The target is a lipoprotein from Flavobacteriaceae, possibly a single domain of it.

Target sequence: MKLFIFIISLILNVNSCTDSNINEDAITVEYSAISRGSYKHISINKKEVTFQKNRNSKALIKPCSDKKWSTIYNILKTIDIPDIPNLKAPSDKRMYDAAAIAKLKITYQDSIYESQSFDHGNPPQEIAELVKEILSITENIE

Starting nanobody, numbered sequentially rather than by an antibody scheme: QVQLQESGGGLVQAGGSLRLSCAASGSNGDFPRAGWYRQAPGKQREFVAISRIYTIEYAGSVKGRFTISRDNAKNTVYLQMNSLEPEDTAVYYCNVVVLVLEYWGQGTQVTVSA

In silico complex, binder last:
Amino acid sequence: MKLFIFIISLILNVNSCTDSNINEDAITVEYSAISRGSYKHISINKKEVTFQKNRNSKALIKPCSDKKWSTIYNILKTIDIPDIPNLKAPSDKRMYDAAAIAKLKITYQDSIYESQSFDHGNPPQEIAELVKEILSITENIE
Amino acid sequence: QVQLQESGGGLVQAGGSLRLSCAASGSNGDFPRAGWYRQAPGKQREFVAISRIYTIEYAGSVKGRFTISRDNAKNTVYLQMNSLEPEDTAVYYCNVVVLVLEYWGQGTQVTVSA
């Protein structure tokens, strides 16, 4: 009787503790920018960076360095990630075919936090530092 | 692990003021979102105030009377409550976000007597 009660309490406490920990390996950050004449898709997790310049080409896959991941992760800690779907775009040039249509998506395990569309190069301020860092990675590929 | 502890609740007469504090431990940084929610008996928990890096939001029922603020050196979030009304009676909960995780305090009781 007492041992069963103790085991039940321990299980509940363990579940509460594990729910409060971030699993960095379960985070994926994706950025896309698409127009009539261009396509860009970047995916970053702790282990690798995937970059695709064309819908019909193979993605380029490279390891994600610990330093690069640490930079991304520290920026992620400054963002209200659950609020990302509510962020408003600063401009609407993409509606008039003036800029590529961009989106940011963050995946954590089974949860997805995707931005509304925004003009490539002009993200909502709350995610601007993250978008800049993601794009800087493409400058170093190749 | 982030742990939150609220304090500063109590009994106050209508028209009075209270200052709630929420001390955070287990974190070395600013939270992208910190906020206050409340729950009156028999009602759902409702939004009171949210502080983000670029914005501050208040529920319409408290705007102009309540002020959220932060002291990052003390890792503490505050709610200054002025011109309290009996309808403000509730348990007040502190909430912060780190990445995708939300952390909640245990709550502090605020009771406003007529």

Every structure and binding outcome here comes from computation, not measurement.

What is Pro32Tyr, in the binder's CDR1 loop, likely to do to binding?

Result: Likely diminish it greatly. Pro32 rests against target Thr78, Ile79 and Asp80, whereas the tyrosine mutant cannot be placed reliably on the target. The large ring may not fit there. The starting design remains the baseline, the best design so far.

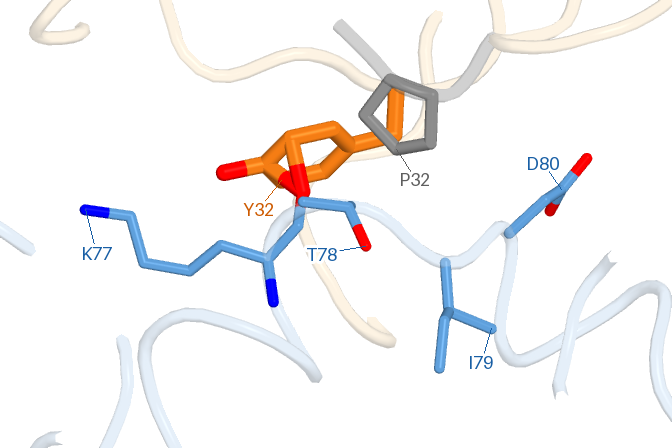
Pro32Tyr beside target Lys77, Thr78, Ile79 and Asp80, with the old side chain gray, the new one orange and target residues blue. Only one of the repeated predictions is pictured each time, with dashes for its possible hydrogen bonds; the text follows the consensus of the predictions, so the two can differ.

Would Arg52Lys, in CDR2, be considered an affinity-maturing substitution?

Result: No, it is predicted to erode affinity. Arg52 lies against target Asp80 and Asp83 and forms salt bridges with both. Lysine keeps the charge but bridges only to Asp83, suggesting that arginine's broad guanidinium group is better at spanning this acidic loop. Arg52 stays.

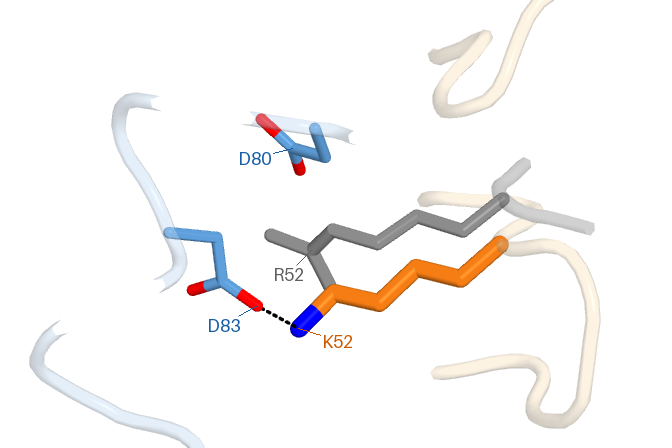
Arg52Lys with target Asp80 and Asp83.

How does the CDR3 mutant Tyr103Phe stack up against the baseline on binding?

Result: Roughly level in the prediction. Tyr103 only grazes target Ser20, and phenylalanine, which lacks the hydroxyl, makes no lasting contact. There seems to be little to lose here, and the substitution is not kept.

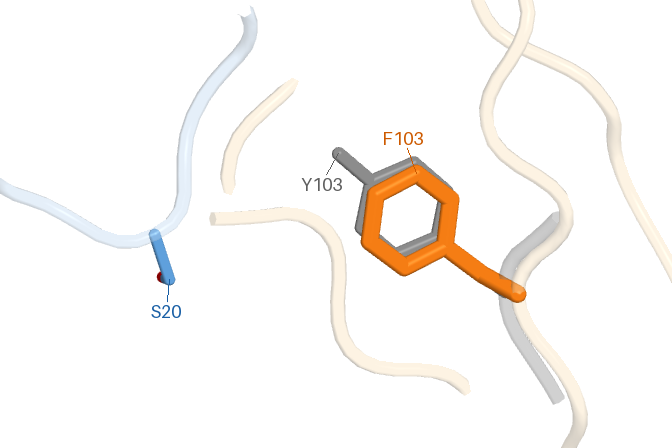
Tyr103Phe near target Ser20.

What is the binding verdict on Arg52Val?

Result: Unfavorable, with much weaker predicted binding. Short, uncharged valine just brushes target Asp80 and forms neither of arginine's salt bridges. A new contact between binder Gln1 and target Ser20 does not compensate. Valine fares worse than lysine, so the positive charge probably matters as well as the reach. Arg52 is retained.

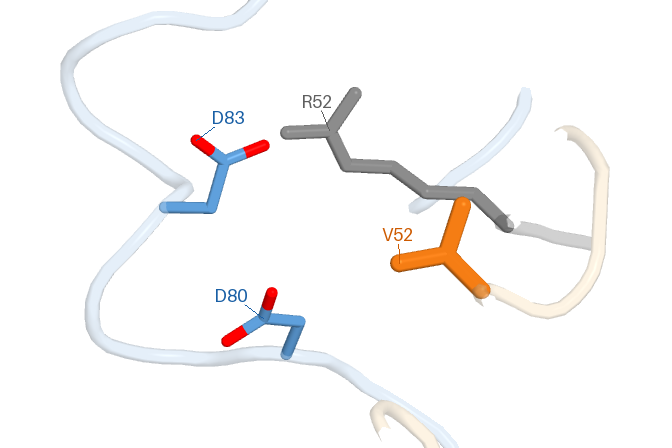
Arg52Val with target Asp80 and Asp83.

Can you explain what Ile53Arg, in CDR2, does to binding?

Result: It enhances predicted binding. Isoleucine sits against target Thr78, while arginine reaches Glu129 on a target helix and forms a salt bridge. Pairing with another acidic side chain is a plausible source of the gain. Arg53 is carried forward in the new baseline.

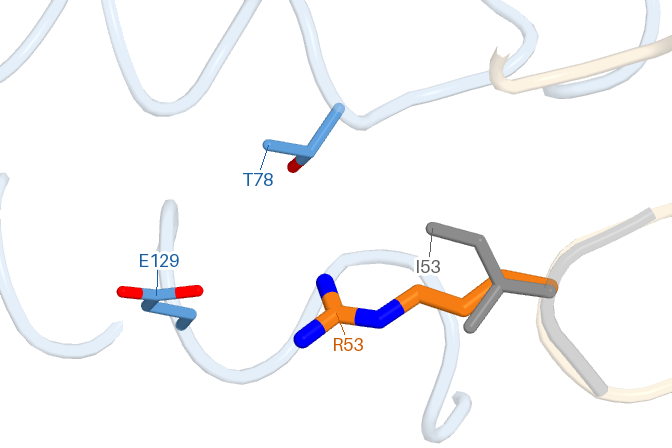
Ile53Arg with target Thr78 and Glu129.

What is Val97Asn, in CDR3, likely to do to binding?

Result: Likely nothing. Valine makes only glancing contact with target Asp80 and Pro82, and asparagine forms a hydrogen bond to Asp80. Polar groups must give up water to bond with each other, which may cancel the benefit. The baseline keeps Val97.

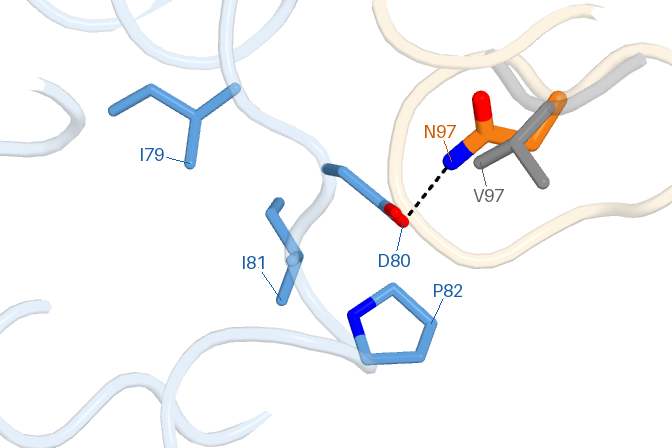
Val97Asn beside target Ile79, Asp80, Ile81 and Pro82.

Would Tyr54Gly, in CDR2, count as affinity maturation?

Result: No, modelled affinity falls. The tyrosine ring lies against Gln125 and Glu126 on a target helix, and glycine has no side chain to take its place. Elsewhere, binder Arg53 and Glu102 gain contact with target Thr78 and Pro82 respectively, while binder Arg52 sits less closely against target Asp83. The missing ring probably outweighs the gains, and the mutant is dropped.

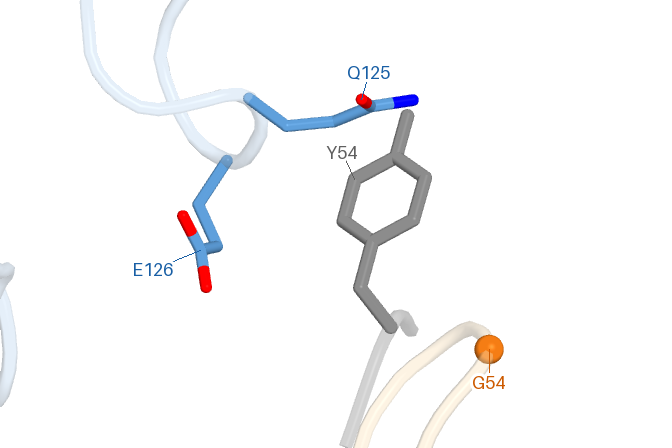
Tyr54Gly with target Gln125 and Glu126.

How does Tyr103Trp compare with the baseline on binding?

Result: About even, as computed. In this baseline Tyr103 has no stable contact with the target, and the larger tryptophan only skims target Asp19. Extra aromatic surface apparently finds little to cover at this edge, so tyrosine stays.

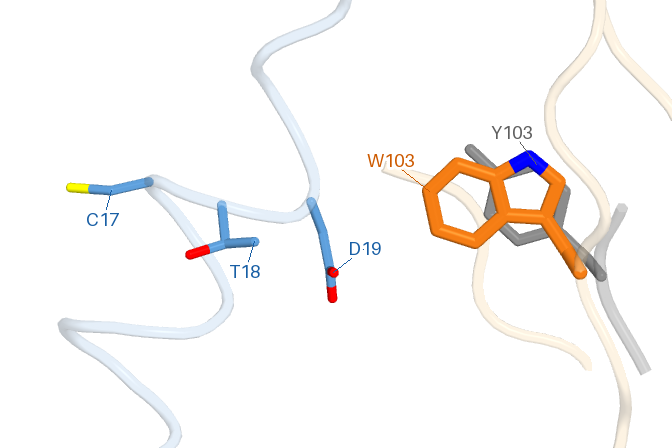
Tyr103Trp near target Cys17, Thr18 and Asp19.

What is the verdict on combining Tyr54Gly and Thr55Ser in CDR2 with Val98Pro in CDR3?

Result: Unfavorable, as binding is predicted to weaken. Gly54 again gives up target Gln125 and Glu126, and Ser55 loses threonine's faint contact with Glu126. Pro98 brushes target Lys77, where valine has no regular partner. Binder Arg53 and Leu101 pick up target Thr78 and Tyr108 respectively, while binder Arg52 loses its close fit with target Asp83. The outcome resembles Tyr54Gly alone, so that substitution could account for it. None is kept.

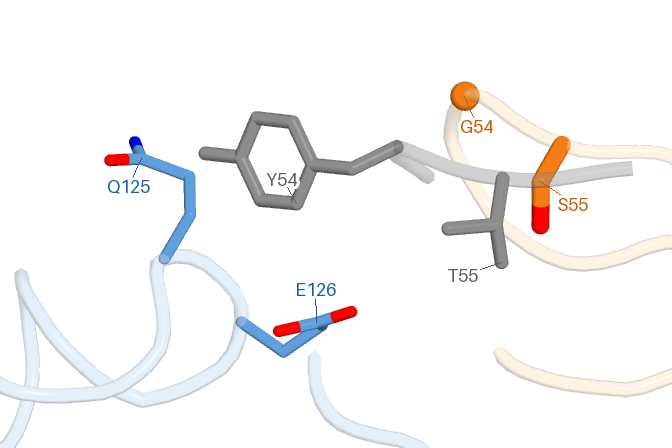
Tyr54Gly and Thr55Ser with target Gln125 and Glu126.

What does Arg52Lys do to binding now that the binder has Arg53 next door?

Result: It impairs predicted binding again. Lysine holds the salt bridge to target Asp83 but loses the one to Asp80, along with arginine's packing against both. The neighboring positive charge does not appear to cover the loss, and the baseline stands.

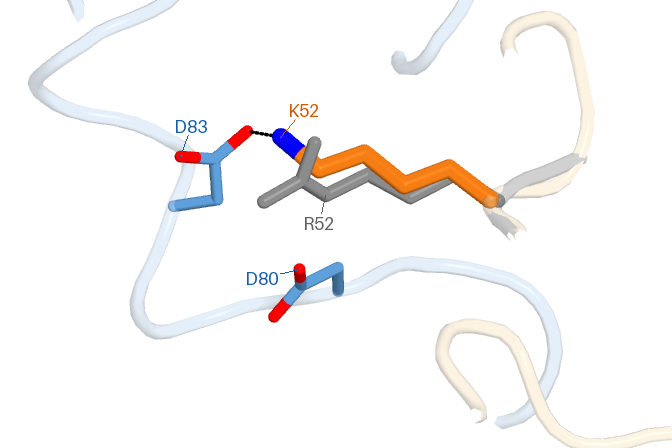
Arg52Lys with target Asp80 and Asp83, the old binder superimposed on the new pose.

What is Tyr103Arg likely to do to binding?

Result: Likely very little. Arginine forms a salt bridge with target Asp19, where tyrosine has no consistent contact. A charge pair at the rim of an interface can be screened by water, which may be why this one adds no clear benefit. It is not carried forward.

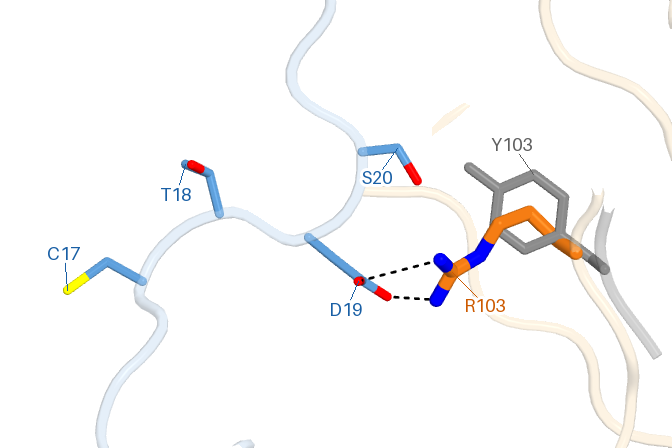
Tyr103Arg near target Cys17, Thr18, Asp19 and Ser20.

Would Arg33Tyr in CDR1, Tyr54Asp in CDR2 and Leu99Met in CDR3 together mature affinity?

Result: No, predicted affinity drops sharply. In the baseline, Arg33 forms a salt bridge with target Asp80, Tyr54 covers target Gln125 and Glu126, and Leu99 nestles among target Ile22, Tyr73, Leu76, Lys77 and Ile81. The mutant has no trustworthy bound arrangement, so its contacts cannot be read. Removing a positive charge, placing an acid near Glu126 and reshaping a hydrophobic anchor could each contribute. All are discarded.

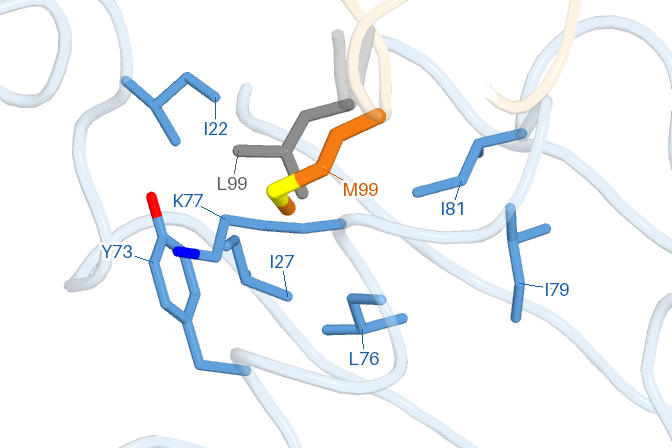
Leu99Met among target Ile22, Tyr73, Leu76, Lys77 and Ile81.

How does the CDR3 mutant with Leu99Pro, Leu101Phe and Tyr103Arg stack up against the baseline?

Result: Far behind it in modelled binding. Pro99 keeps target Ile22 and Lys77 but loses Tyr73, Leu76 and Ile81. Phe101 adds target Tyr108 to leucine's contact with Ile22, Arg103 finds no steady partner, and binder Arg52 loosens against target Asp83. Since Tyr103Arg alone is neutral and Phe101 gains contact, proline is the likeliest cause, though it is not tested alone. The baseline is unchanged.

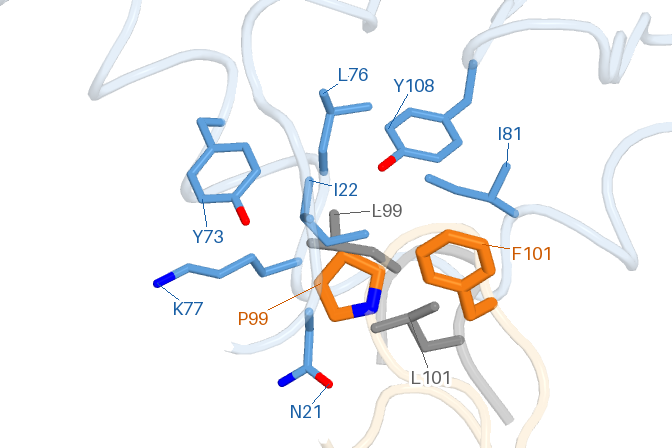
Leu99Pro and Leu101Phe with target Ile22, Tyr73, Leu76, Lys77, Ile81 and Tyr108.

What is the binding verdict on Tyr54Phe, Val98Trp and Leu101Phe together?

Result: Favorable, with stronger binding expected. Phe54 still covers target Gln125 and Glu126, so tyrosine's hydroxyl looks dispensable. Trp98 reaches target Lys77, which valine does not, and Phe101 contacts target Tyr108 as well as Ile22. Binder Arg52 packs less closely against target Asp80 and Asp83 but retains its salt bridges. Added aromatic surface in CDR3 may explain the gain, although no single substitution can be credited. All three enter the baseline.

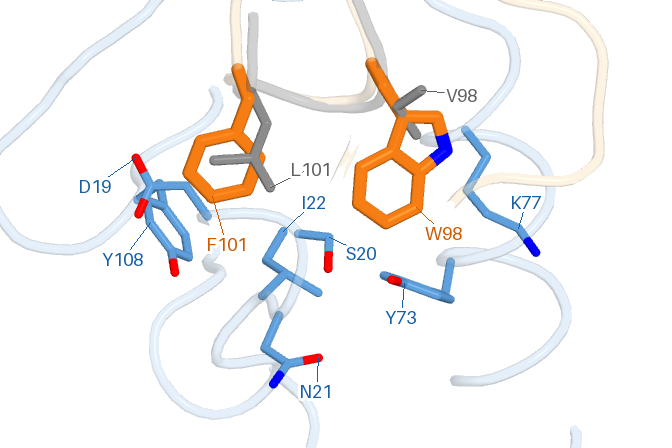
Leu101Phe and Val98Trp with target Ile22, Tyr73, Lys77 and Tyr108.

Can you explain what Pro32Ser does to binding?

Result: It enhances computed binding. Serine preserves proline's contacts with target Thr78, Ile79 and Asp80 and adds a hydrogen bond to the Ile79 backbone. Binder Arg52 settles back against target Asp80 and Asp83, and binder Trp98 gains target Ile22. Set beside Pro32Tyr, this suggests a tight spot that suits a small residue able to hydrogen bond. Ser32 joins the baseline.

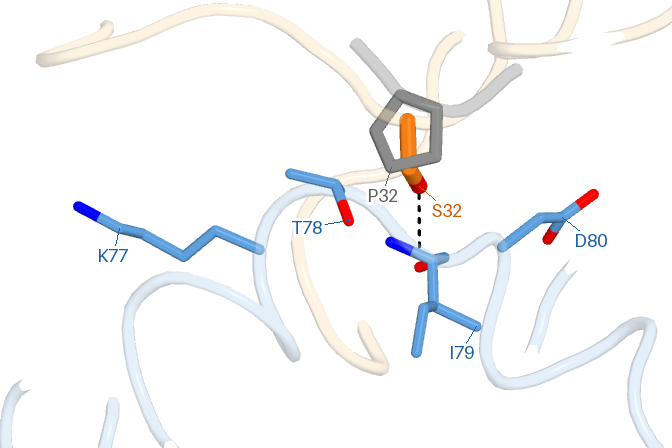
Pro32Ser beside target Lys77, Thr78, Ile79 and Asp80.

What is Leu99Ala likely to do to binding?

Result: Likely weaken it severely. Alanine still touches target Ile22 and Lys77 but no longer reaches Tyr73 or Leu76, and a new hydrogen bond between its backbone and that of target Ile81 does not rescue it. Packing also fades between binder Ser32 and target Thr78, and between binder Arg52 and target Asp80 and Asp83. Leucine's hydrophobic bulk thus seems to help seat the whole binder, and it stays.

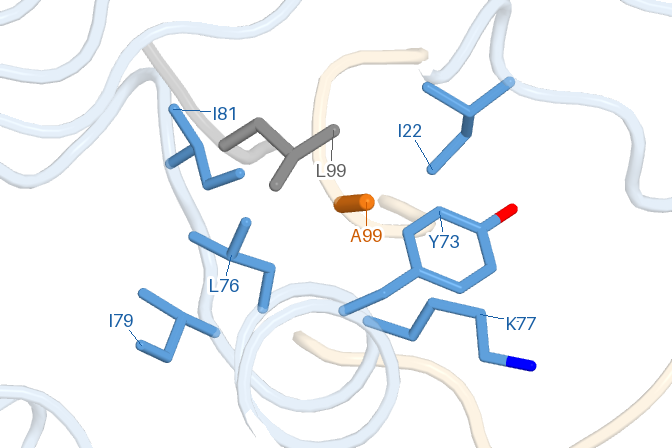
Leu99Ala among target Ile22, Tyr73, Leu76, Lys77 and Ile81.

Would Ser27Tyr and Ser32Arg in CDR1, together with Arg52Lys, be considered affinity-maturing?

Result: No, they are predicted to erode affinity heavily. Neither residue at binder position 27 engages the target. Arg32 keeps serine's neighbors but loses the hydrogen bond to target Ile79, and Lys52 again bridges only to target Asp83. Binder Arg53 trades its salt bridge with target Glu129 for a hydrogen bond to the backbone of target Thr78. Arg52Lys hurts on its own, and the other lost bonds may deepen the damage. The mutant is set aside.

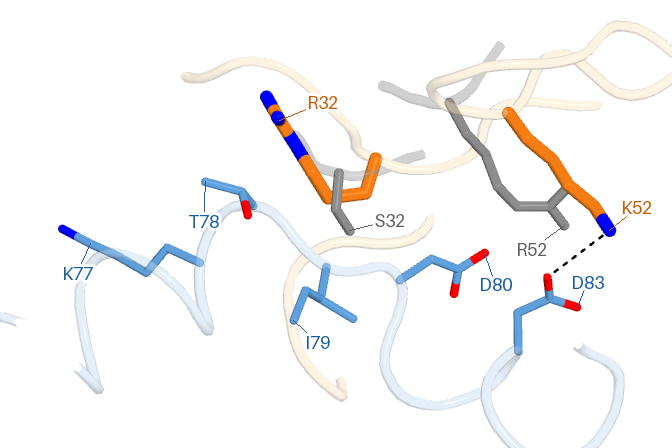
Ser32Arg and Arg52Lys with target Thr78, Ile79, Asp80 and Asp83.

How does Gly26Lys, in CDR1, measure up to the baseline on binding?

Result: Roughly level, by prediction. Glycine makes no sustained contact, and lysine only grazes target Thr18 and Ser20, while binder Arg52 loses some packing against target Asp83. As at binder position 103, reaching toward this target loop seems to offer little, so Gly26 remains.

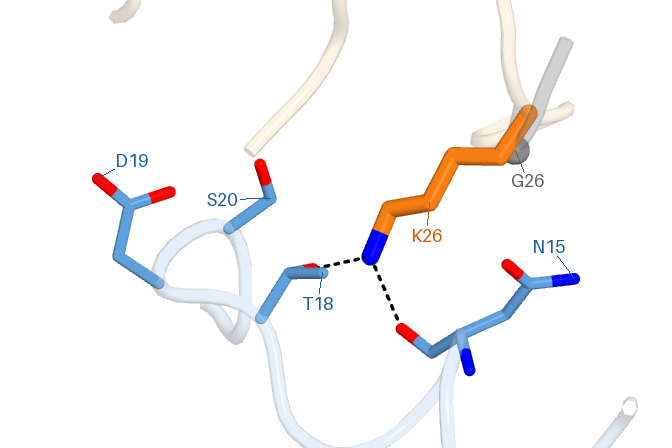
Gly26Lys near target Asn15, Thr18, Asp19 and Ser20.

The best design overall carries Pro32Ser, Ile53Arg, Tyr54Phe, Val98Trp and Leu101Phe. Its predicted binding is far better than that of the starting nanobody, and its interface is modelled with confidence.

Final sequence: QVQLQESGGGLVQAGGSLRLSCAASGSNGDFSRAGWYRQAPGKQREFVAISRRFTIEYAGSVKGRFTISRDNAKNTVYLQMNSLEPEDTAVYYCNVVWLVFEYWGQGTQVTVSA

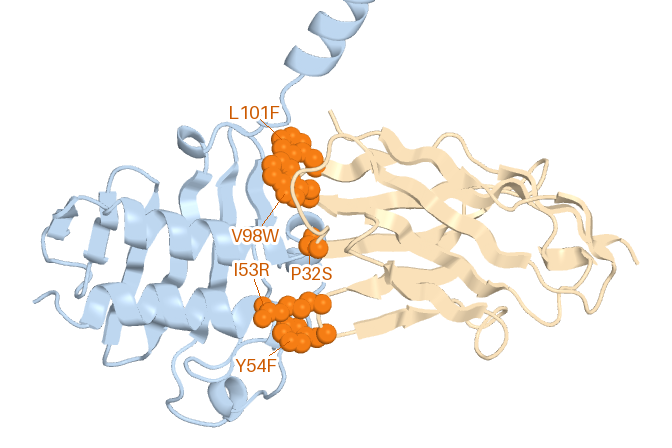
The final complex, with the target pale blue, the binder pale orange and side chains that differ from the start as orange spheres.

Against this target, the predictions favor positive charge facing the acidic residues and hydrophobic bulk in CDR3. Binder Arg52 spans target Asp80 and Asp83, and binder Arg53 pairs with target Glu129 while also hydrogen bonding to Thr78 in the final model. Binder Arg33 bridges to target Asp80, though it is never varied alone. Position 32 does best with a small serine that bonds to the target backbone, and position 54 with an aromatic ring over target Gln125 and Glu126.

In CDR3, Leu99 appears to anchor the binder among target Ile22, Tyr73, Leu76 and Lys77, beside the untested Val100, which meets target Ile81, Tyr108 and Tyr113. Binder Trp98 and Phe101, favored as a group with Phe54, end up against target Ile22, with Phe101 also reaching Tyr108.

The predictions argue against lysine or valine at binder position 52, shrinking Leu99, removing the ring at 54 and placing a bulky residue at 32. They give no clear reward for a hydrogen bond from position 97 or for new contacts with the target loop from Thr18 to Ser20, even a salt bridge.